A proline, set in a loop between an isoleucine and a leucine, marked the site addressed on the target, a bacterial DUF5659 domain-containing protein. Nearby helices and strands offered both nonpolar and charged side chains. The binder was an antibody Fv. All structures, and the direction of every change in binding, were computed predictions that no experiment confirmed.

Target sequence: MHTQPNKITFPTDNFQLACYLISEAIPLHSVDKANPRRVVFVFEESEQRKALTQKFLAYKALVEPHRFFSAQKDLKQLIYQNR

Starting design: VH: DVQLQESGPSLVKPSQTLSLTCSVTGDSSSFPLWSWIRKFPGNRLEYMGYVLLGSITSYNPSLKSRISITRDTSKNQYYLDLNSVTTEDTATYYCANGGFDYWGQGTLVTVSA VL: DIVLTQSPATLSVTPGNSVSLSCRASQSIDSYLHWYQQKSHESPRLLIKAASERLSGIPSRFSGSGSGTDFTLSINSVETEDFGMYFCQQYDSRHKTFGGGTKLEIK

In silico complex, binder last:
Amino acid sequence: MHTQPNKITFPTDNFQLACYLISEAIPLHSVDKANPRRVVFVFEESEQRKALTQKFLAYKALVEPHRFFSAQKDLKQLIYQNR
Amino acid sequence: DVQLQESGPSLVKPSQTLSLTCSVTGDSSSFPLWSWIRKFPGNRLEYMGYVLLGSITSYNPSLKSRISITRDTSKNQYYLDLNSVTTEDTATYYCANGGFDYWGQGTLVTVSA
Amino acid sequence: DIVLTQSPATLSVTPGNSVSLSCRASQSIDSYLHWYQQKSHESPRLLIKAASERLSGIPSRFSGSGSGTDFTLSINSVETEDFGMYFCQQYDSRHKTFGGGTKLEIK
Repeated sequence: MHTQPNKITFPTDNFQLACYLISEAIPLHSVDKANPRRVVFVFEESEQRKALTQKFLAYKALVEPHRFFSAQKDLKQLIYQNR
Repeated sequence: DVQLQESGPSLVKPSQTLSLTCSVTGDSSSFPLWSWIRKFPGNRLEYMGYVLLGSITSYNPSLKSRISITRDTSKNQYYLDLNSVTTEDTATYYCANGGFDYWGQGTLVTVSA
Repeated sequence: DIVLTQSPATLSVTPGNSVSLSCRASQSIDSYLHWYQQKSHESPRLLIKAASERLSGIPSRFSGSGSGTDFTLSINSVETEDFGMYFCQQYDSRHKTFGGGTKLEIK
């Protein structure tokens, strides 16, 4: 999708940001594995998603450790489940 | 191509737990999020919440004390448990994916003594 | 909760005429709004994403517009298969809410 996608989804290849957003329960709609060197995580766009990304980039994000580790483990499993 | 189908009891007594299953068939490997939605008599829709991947959840605040959404990865099934039901929980229950482009057919659950 | 108020509750129309359905939000939700159609005994069908983005396979007679608090679903030249319920749904936050619906019925 190459037209004005900023109101529907937020794609990112930043694995740590993706884990953070998942740990905060931001809806992850899909994972695009078409390029195995650059997996893209496609999140639902919202003001809440934007605010969390700002916190992450500013080194101000706070996480619950079990949720973050669970997000990381589950996301790795999803990435590699067809390999 | 993904298909969803809800299953479970059609009648539940007040104070019991309503338990439903969403069975997913087809290629679901790219869809990490599954939601539950219900439609009350009178056509009011209510978003209930979701499970993301295996353990991350988000619940409707009005249901948070009574709801649990879980996943069994070995069976490709997603579950809704709603505790302490009343007649106000009578509704048609749907499961859907995160983008809401795939829905189950719905299952009517009546809560009655 | 973000409240979505749909109006009118019921809209009677002769096939071939055009209609507009309103959805008003209790606070600004930017363009984070979806439109659904639900016919009797069927599941909801997503029509429009992000206020204005029609999904593939949805007839071009359906269009969406608006941002902020006021949103409109337009149906040009209503066909007999279009009768049923229409819902708006916001996704400005993780907790989604739906409007009360508009019933589109034959006049």

Numbering runs sequentially along each chain. Binder residues are labelled VH or VL, and unlabelled residues belong to the target. Each mutant was made from, and compared with, the working design, the best one so far.

VL Lys96Arg was expected to leave affinity essentially unchanged. Either cation at this CDR-L3 position formed a salt bridge with Glu44, on a target strand. The substitution was not retained.

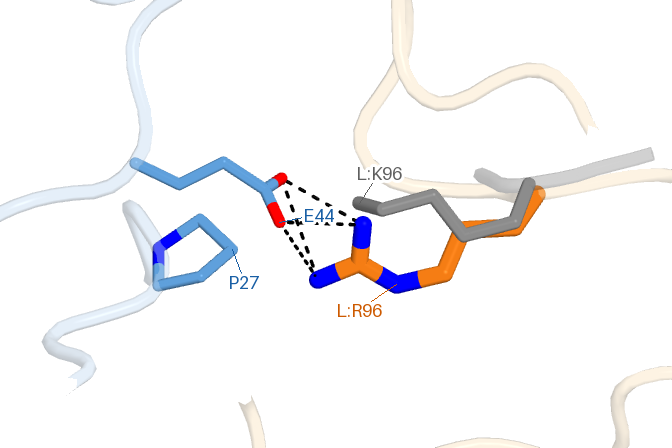
VL Lys96Arg beside Pro27 and Glu44, with the old side chain gray, the new one orange and target residues blue. Throughout, dashed lines are the polar contacts of just the one model drawn; a bond that most other predictions lack is treated as absent in the text.

VH Ile56Asp with VL Asp30Glu was expected to reduce affinity sharply. No reliable complex could be modelled. In CDR-H2, the isoleucine had packed against Ile22, Ala25 and Arg67, while the CDR-L1 aspartate had paired with Lys7. Placing a carboxylate on a largely nonpolar patch may have been costly, although the two substitutions could not be separated.

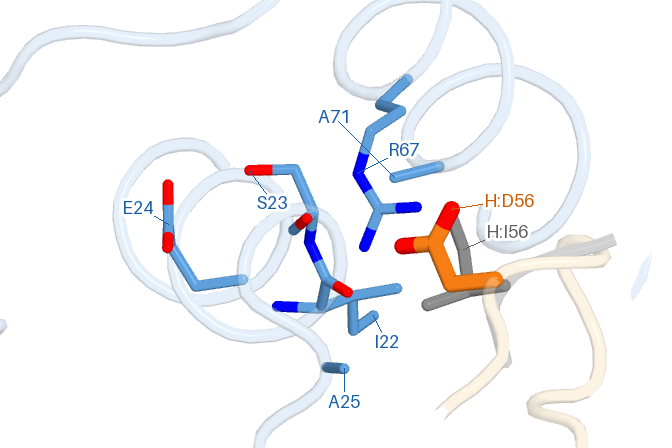
VH Ile56Asp, overlaid on the earlier pose, near Ile22, Ala25 and Arg67.

For VH Ile56Gln with VL Ser31Glu, a large reduction in affinity was predicted. Again the binding mode was unresolved. The serine, in CDR-L1, had rested against Lys7. Both this mutant and the previous one made VH position 56 polar, suggesting a need for hydrophobic packing there, though each also carried a second substitution.

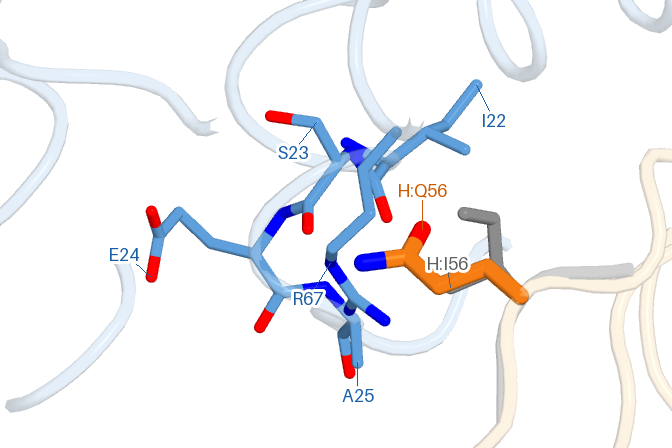
VH Ile56Gln, overlaid on the earlier pose, near Ile22, Ala25 and Arg67.

VL Asp30Ser made no appreciable difference to expected affinity. Serine gave up the salt bridge to Lys7 but also removed a negative charge close to Glu47, which it only grazed. The two effects may have cancelled.

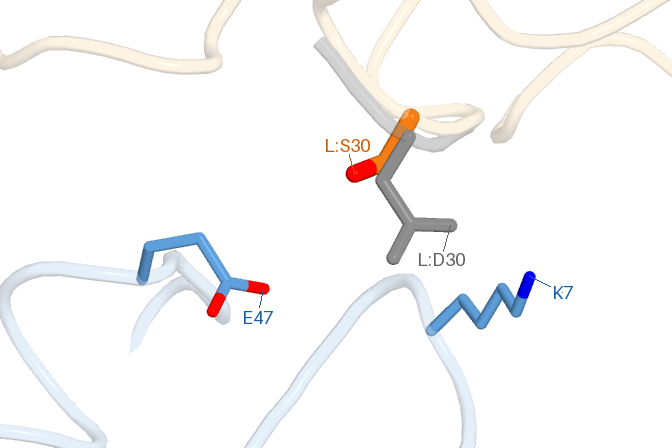
VL Asp30Ser with Lys7 and Glu47.

Combining VL Ser31Gln and VL Asp92Arg left predicted affinity much as it was. Glutamine had less contact with Lys7 than serine did, and the salt bridge from VL Asp30 was lost. In CDR-L3, arginine only brushed Ser46, Glu47 and Gln48, finding no firm partner despite the nearby acid.

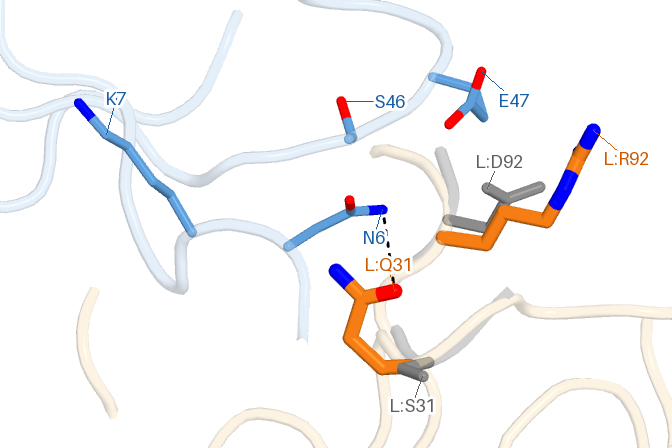
VL Asp92Arg and VL Ser31Gln near Lys7, Ser46 and Glu47.

VL Ser31Asp together with VL Ser93Glu was expected to be neutral for affinity. Aspartate lay against Lys7 as serine had, without forming a salt bridge. At VL position 93, faint contacts with Glu44 and Gln48 gave way to none that persisted. The starting sequence remained the working design.

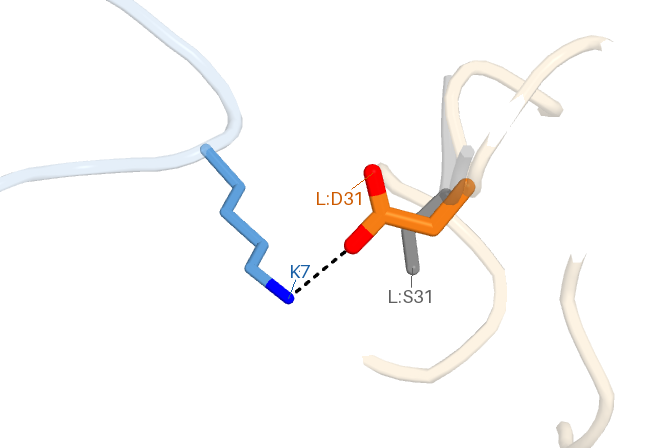
VL Ser31Asp next to Lys7.

VL Asp92Asn was expected to enhance affinity greatly. Where aspartate had only skimmed Ser46 and Glu47, asparagine packed on Glu47, and its backbone hydrogen-bonded to the backbones of Glu47 and Gln48. The flanking VL Tyr91 and VL Ser93 gained packing on Glu45 and Gln48, respectively. Removing a negative charge probably let the loop settle against this acidic stretch. Because the earlier arginine mutant had also removed that charge without benefit, a compact, neutral side chain seemed important. This mutant became the working design.

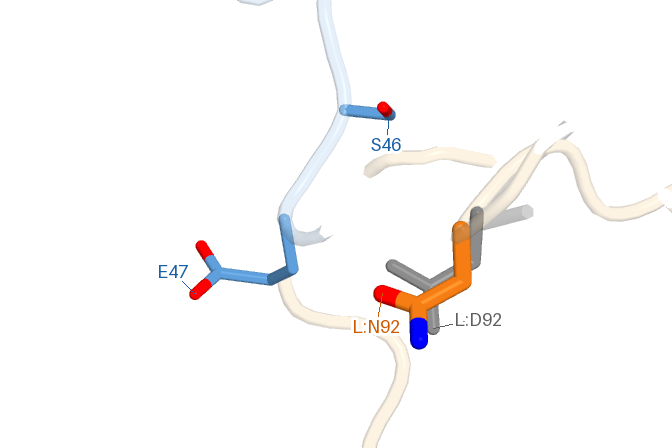
VL Asp92Asn beside Ser46 and Glu47.

With VL Tyr32His, expected affinity fell. The CDR-L1 tyrosine had spanned Lys7, Glu45, Ser46 and Glu47 and hydrogen-bonded to Glu47. Histidine kept only Glu45 and Ser46, while VL Asp30 switched its salt bridge from Lys7 to Lys50. The smaller ring apparently could not cover the same surface.

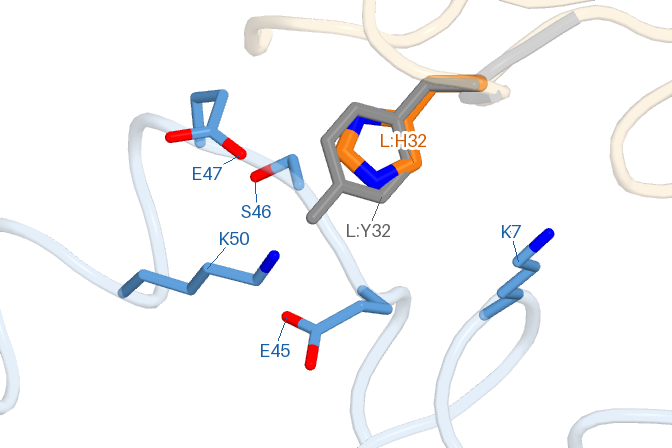
VL Tyr32His among Lys7, Glu45, Ser46, Glu47 and Lys50.

VL Arg94Ile was expected to reduce affinity. The CDR-L3 arginine had packed on Ala25 and Gln48 and hydrogen-bonded to Gln48 through both backbone and side chain. Isoleucine kept the packing and added Ile26 but made neither bond, suggesting that extra nonpolar contact could not replace them.

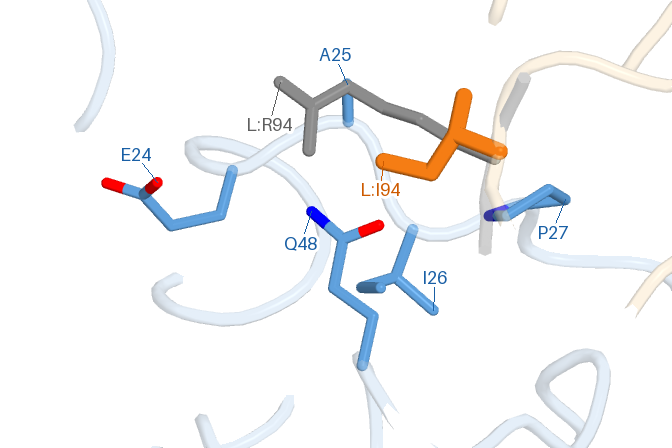
VL Arg94Ile near Glu24, Ala25, Ile26 and Gln48.

A steep drop in affinity was predicted for VH Leu52Phe with VL Arg94Met. Methionine retained Ala25 and the backbone bond to Gln48 but could not supply the side-chain bond. In CDR-H2, phenylalanine kept Ile22 and Leu28 and exchanged Ala25 for Asp74. VH Pro32 lost His29 and Ser30, and VH Leu53 lost Ile22, so the bulky ring may have displaced its neighbours. Either substitution could have contributed.

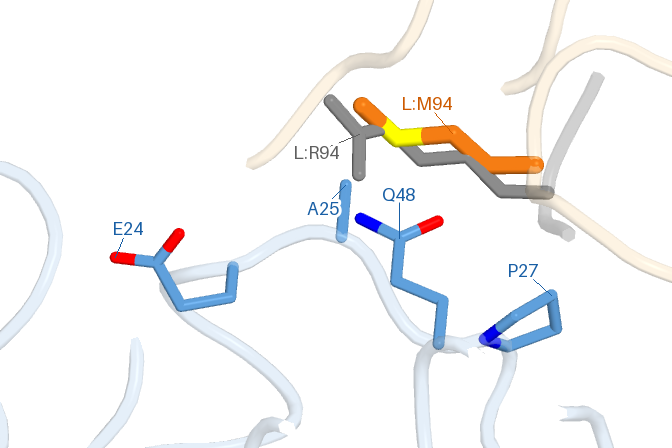
VL Arg94Met near Glu24, Ala25 and Gln48.

VH Ser30Asn and VH Pro32Phe, both in CDR-H1, were together expected to enhance affinity. Phenylalanine preserved the proline's contacts with Leu28, His29 and Ser30 and reached Leu78 on a target helix, whereas asparagine added only a glancing contact with His29. VL Arg94 gained a salt bridge to Glu24, although VH Gly98 lost its backbone bond to His29. Broader hydrophobic packing was a plausible explanation, but neither substitution was tested alone. Both were carried forward.

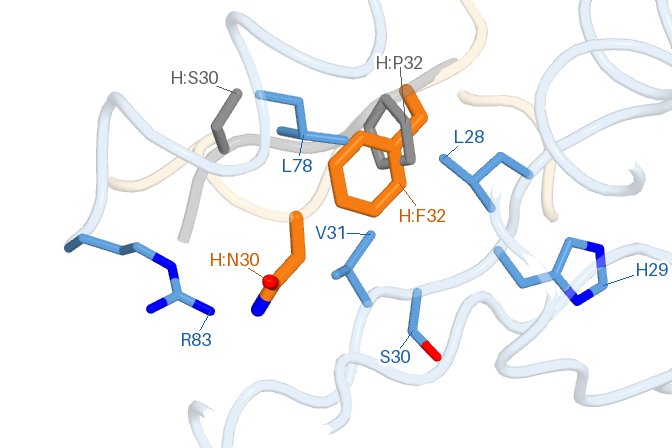
VH Pro32Phe and VH Ser30Asn near Leu28, His29, Ser30, Val31 and Leu78.

Pairing VH Leu33Val with VL Lys96Arg raised expected affinity. The CDR-H1 valine packed on Pro27 as leucine had, and arginine maintained the salt bridge to Glu44. Elsewhere, VH Ile56 reached Ser70 and the backbone of VH Thr57 bonded to Arg67, while two VL contacts with Lys7 disappeared. The Fv may have shifted a little, but the local contacts did not explain the gain. Arginine alone had been neutral in a different background, so credit remained unassigned. Both substitutions entered the working design.

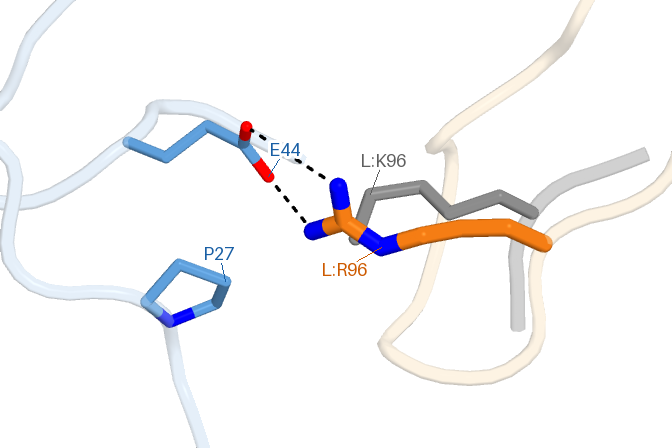
VL Lys96Arg beside Pro27 and Glu44.

VH Tyr50Arg lowered predicted affinity. Arginine preserved this CDR-H2 residue's hydrogen bond to the Ala25 backbone but packed on Pro27 instead of Ala25. VH Leu52 lost Ile22, and VH Ile56 lost Ser70. The aromatic ring may have supported the surrounding packing better than a flexible cation could.

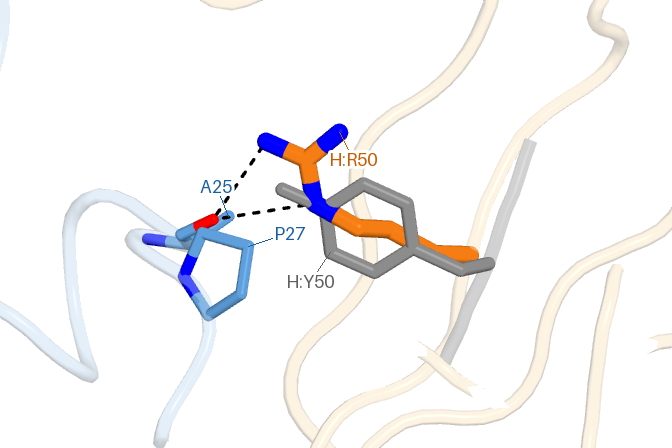
VH Tyr50Arg with Ala25 and Pro27.

VH Phe32Leu with VH Leu52Asn was expected to reduce affinity markedly. Leucine at VH position 32 kept Leu28, Ser30 and Leu78 but lost His29 and Val31. Asparagine traded packing on Ile22 and Ala25 for hydrogen bonds to the backbones of Ile26 and Leu28. These bonds apparently did not offset the combined loss of packing, though each substitution's share was unknown.

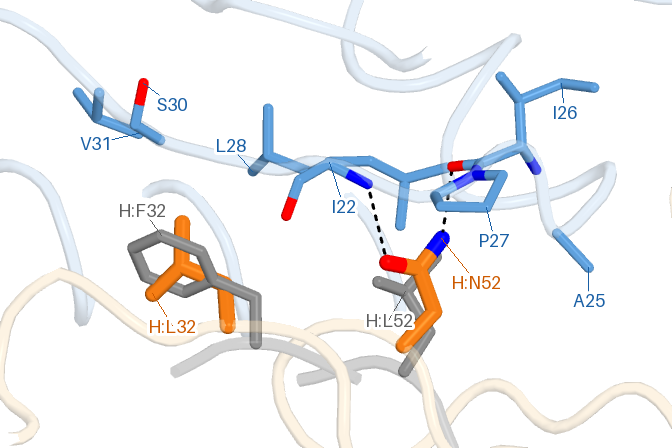
VH Phe32Leu and VH Leu52Asn near Ile22, Ala25, Ile26, Leu28 and Val31.

Expected affinity declined with VL Arg96Tyr. Tyrosine packed on Glu44 and hydrogen-bonded to it, but the salt bridge was gone, and new VL contacts with Lys7 did not compensate. Given that lysine and arginine had both been accommodated, positive charge appeared to be the useful property.

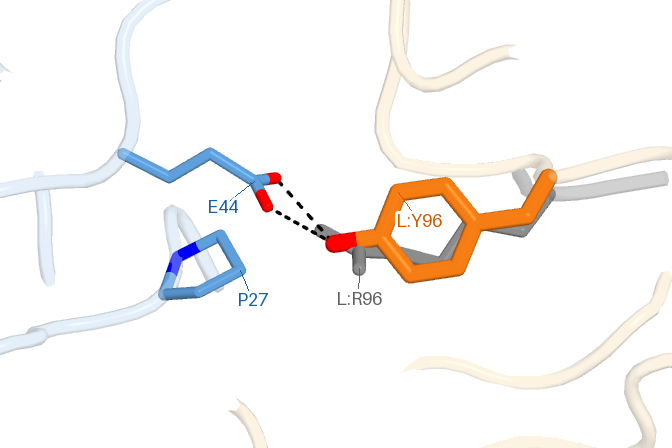
VL Arg96Tyr beside Pro27 and Glu44.

The best design carried VH Ser30Asn, VH Pro32Phe, VH Leu33Val, VL Asp92Asn and VL Lys96Arg. Its interface was modelled with confidence, and its expected affinity was far higher than that of the starting design.

Final design: VH: DVQLQESGPSLVKPSQTLSLTCSVTGDSSNFFVWSWIRKFPGNRLEYMGYVLLGSITSYNPSLKSRISITRDTSKNQYYLDLNSVTTEDTATYYCANGGFDYWGQGTLVTVSA VL: DIVLTQSPATLSVTPGNSVSLSCRASQSIDSYLHWYQQKSHESPRLLIKAASERLSGIPSRFSGSGSGTDFTLSINSVETEDFGMYFCQQYNSRHRTFGGGTKLEIK

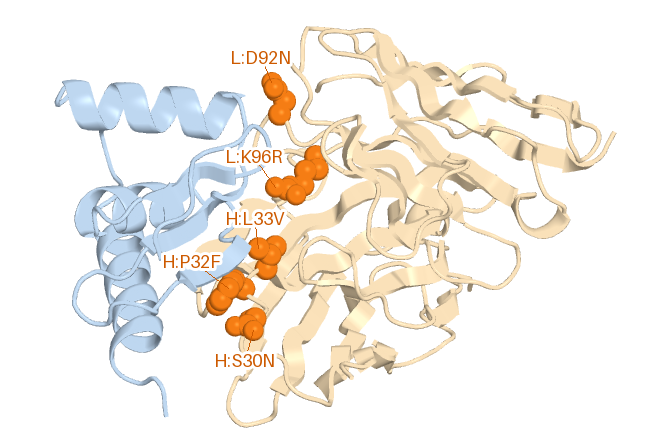
The final complex, with the target pale blue, the binder pale orange and the substituted side chains as orange spheres.

Overall, the predictions favored a mainly hydrophobic VH surface beside a polar VL surface. The best VH placed an aromatic ring at position 32 across Leu28 to Val31 and Leu78, valine at 33 on Pro27, and tyrosine at 50 against Ala25. Aliphatic side chains at VH 52, 53 and 56 covered Ile22 and its surroundings, while VH 54, 55 and 57 hydrogen-bonded to Asp74 or Arg67. On VL, the predictions favored tyrosine at 32 along Glu45 to Glu47, a small neutral amide at 92, arginine at 94 for Glu24 and Gln48, and a cation at 96 for Glu44. VL 30, 31 and 93 tolerated some variation. The predictions argued against an acid at VL 92, a smaller ring at VL 32, arginine at VH 50, and uncharged residues at VL 94 or 96. On the less certain evidence of paired substitutions, they also disfavored polar residues at VH 52 or 56 and added bulk at VH 52.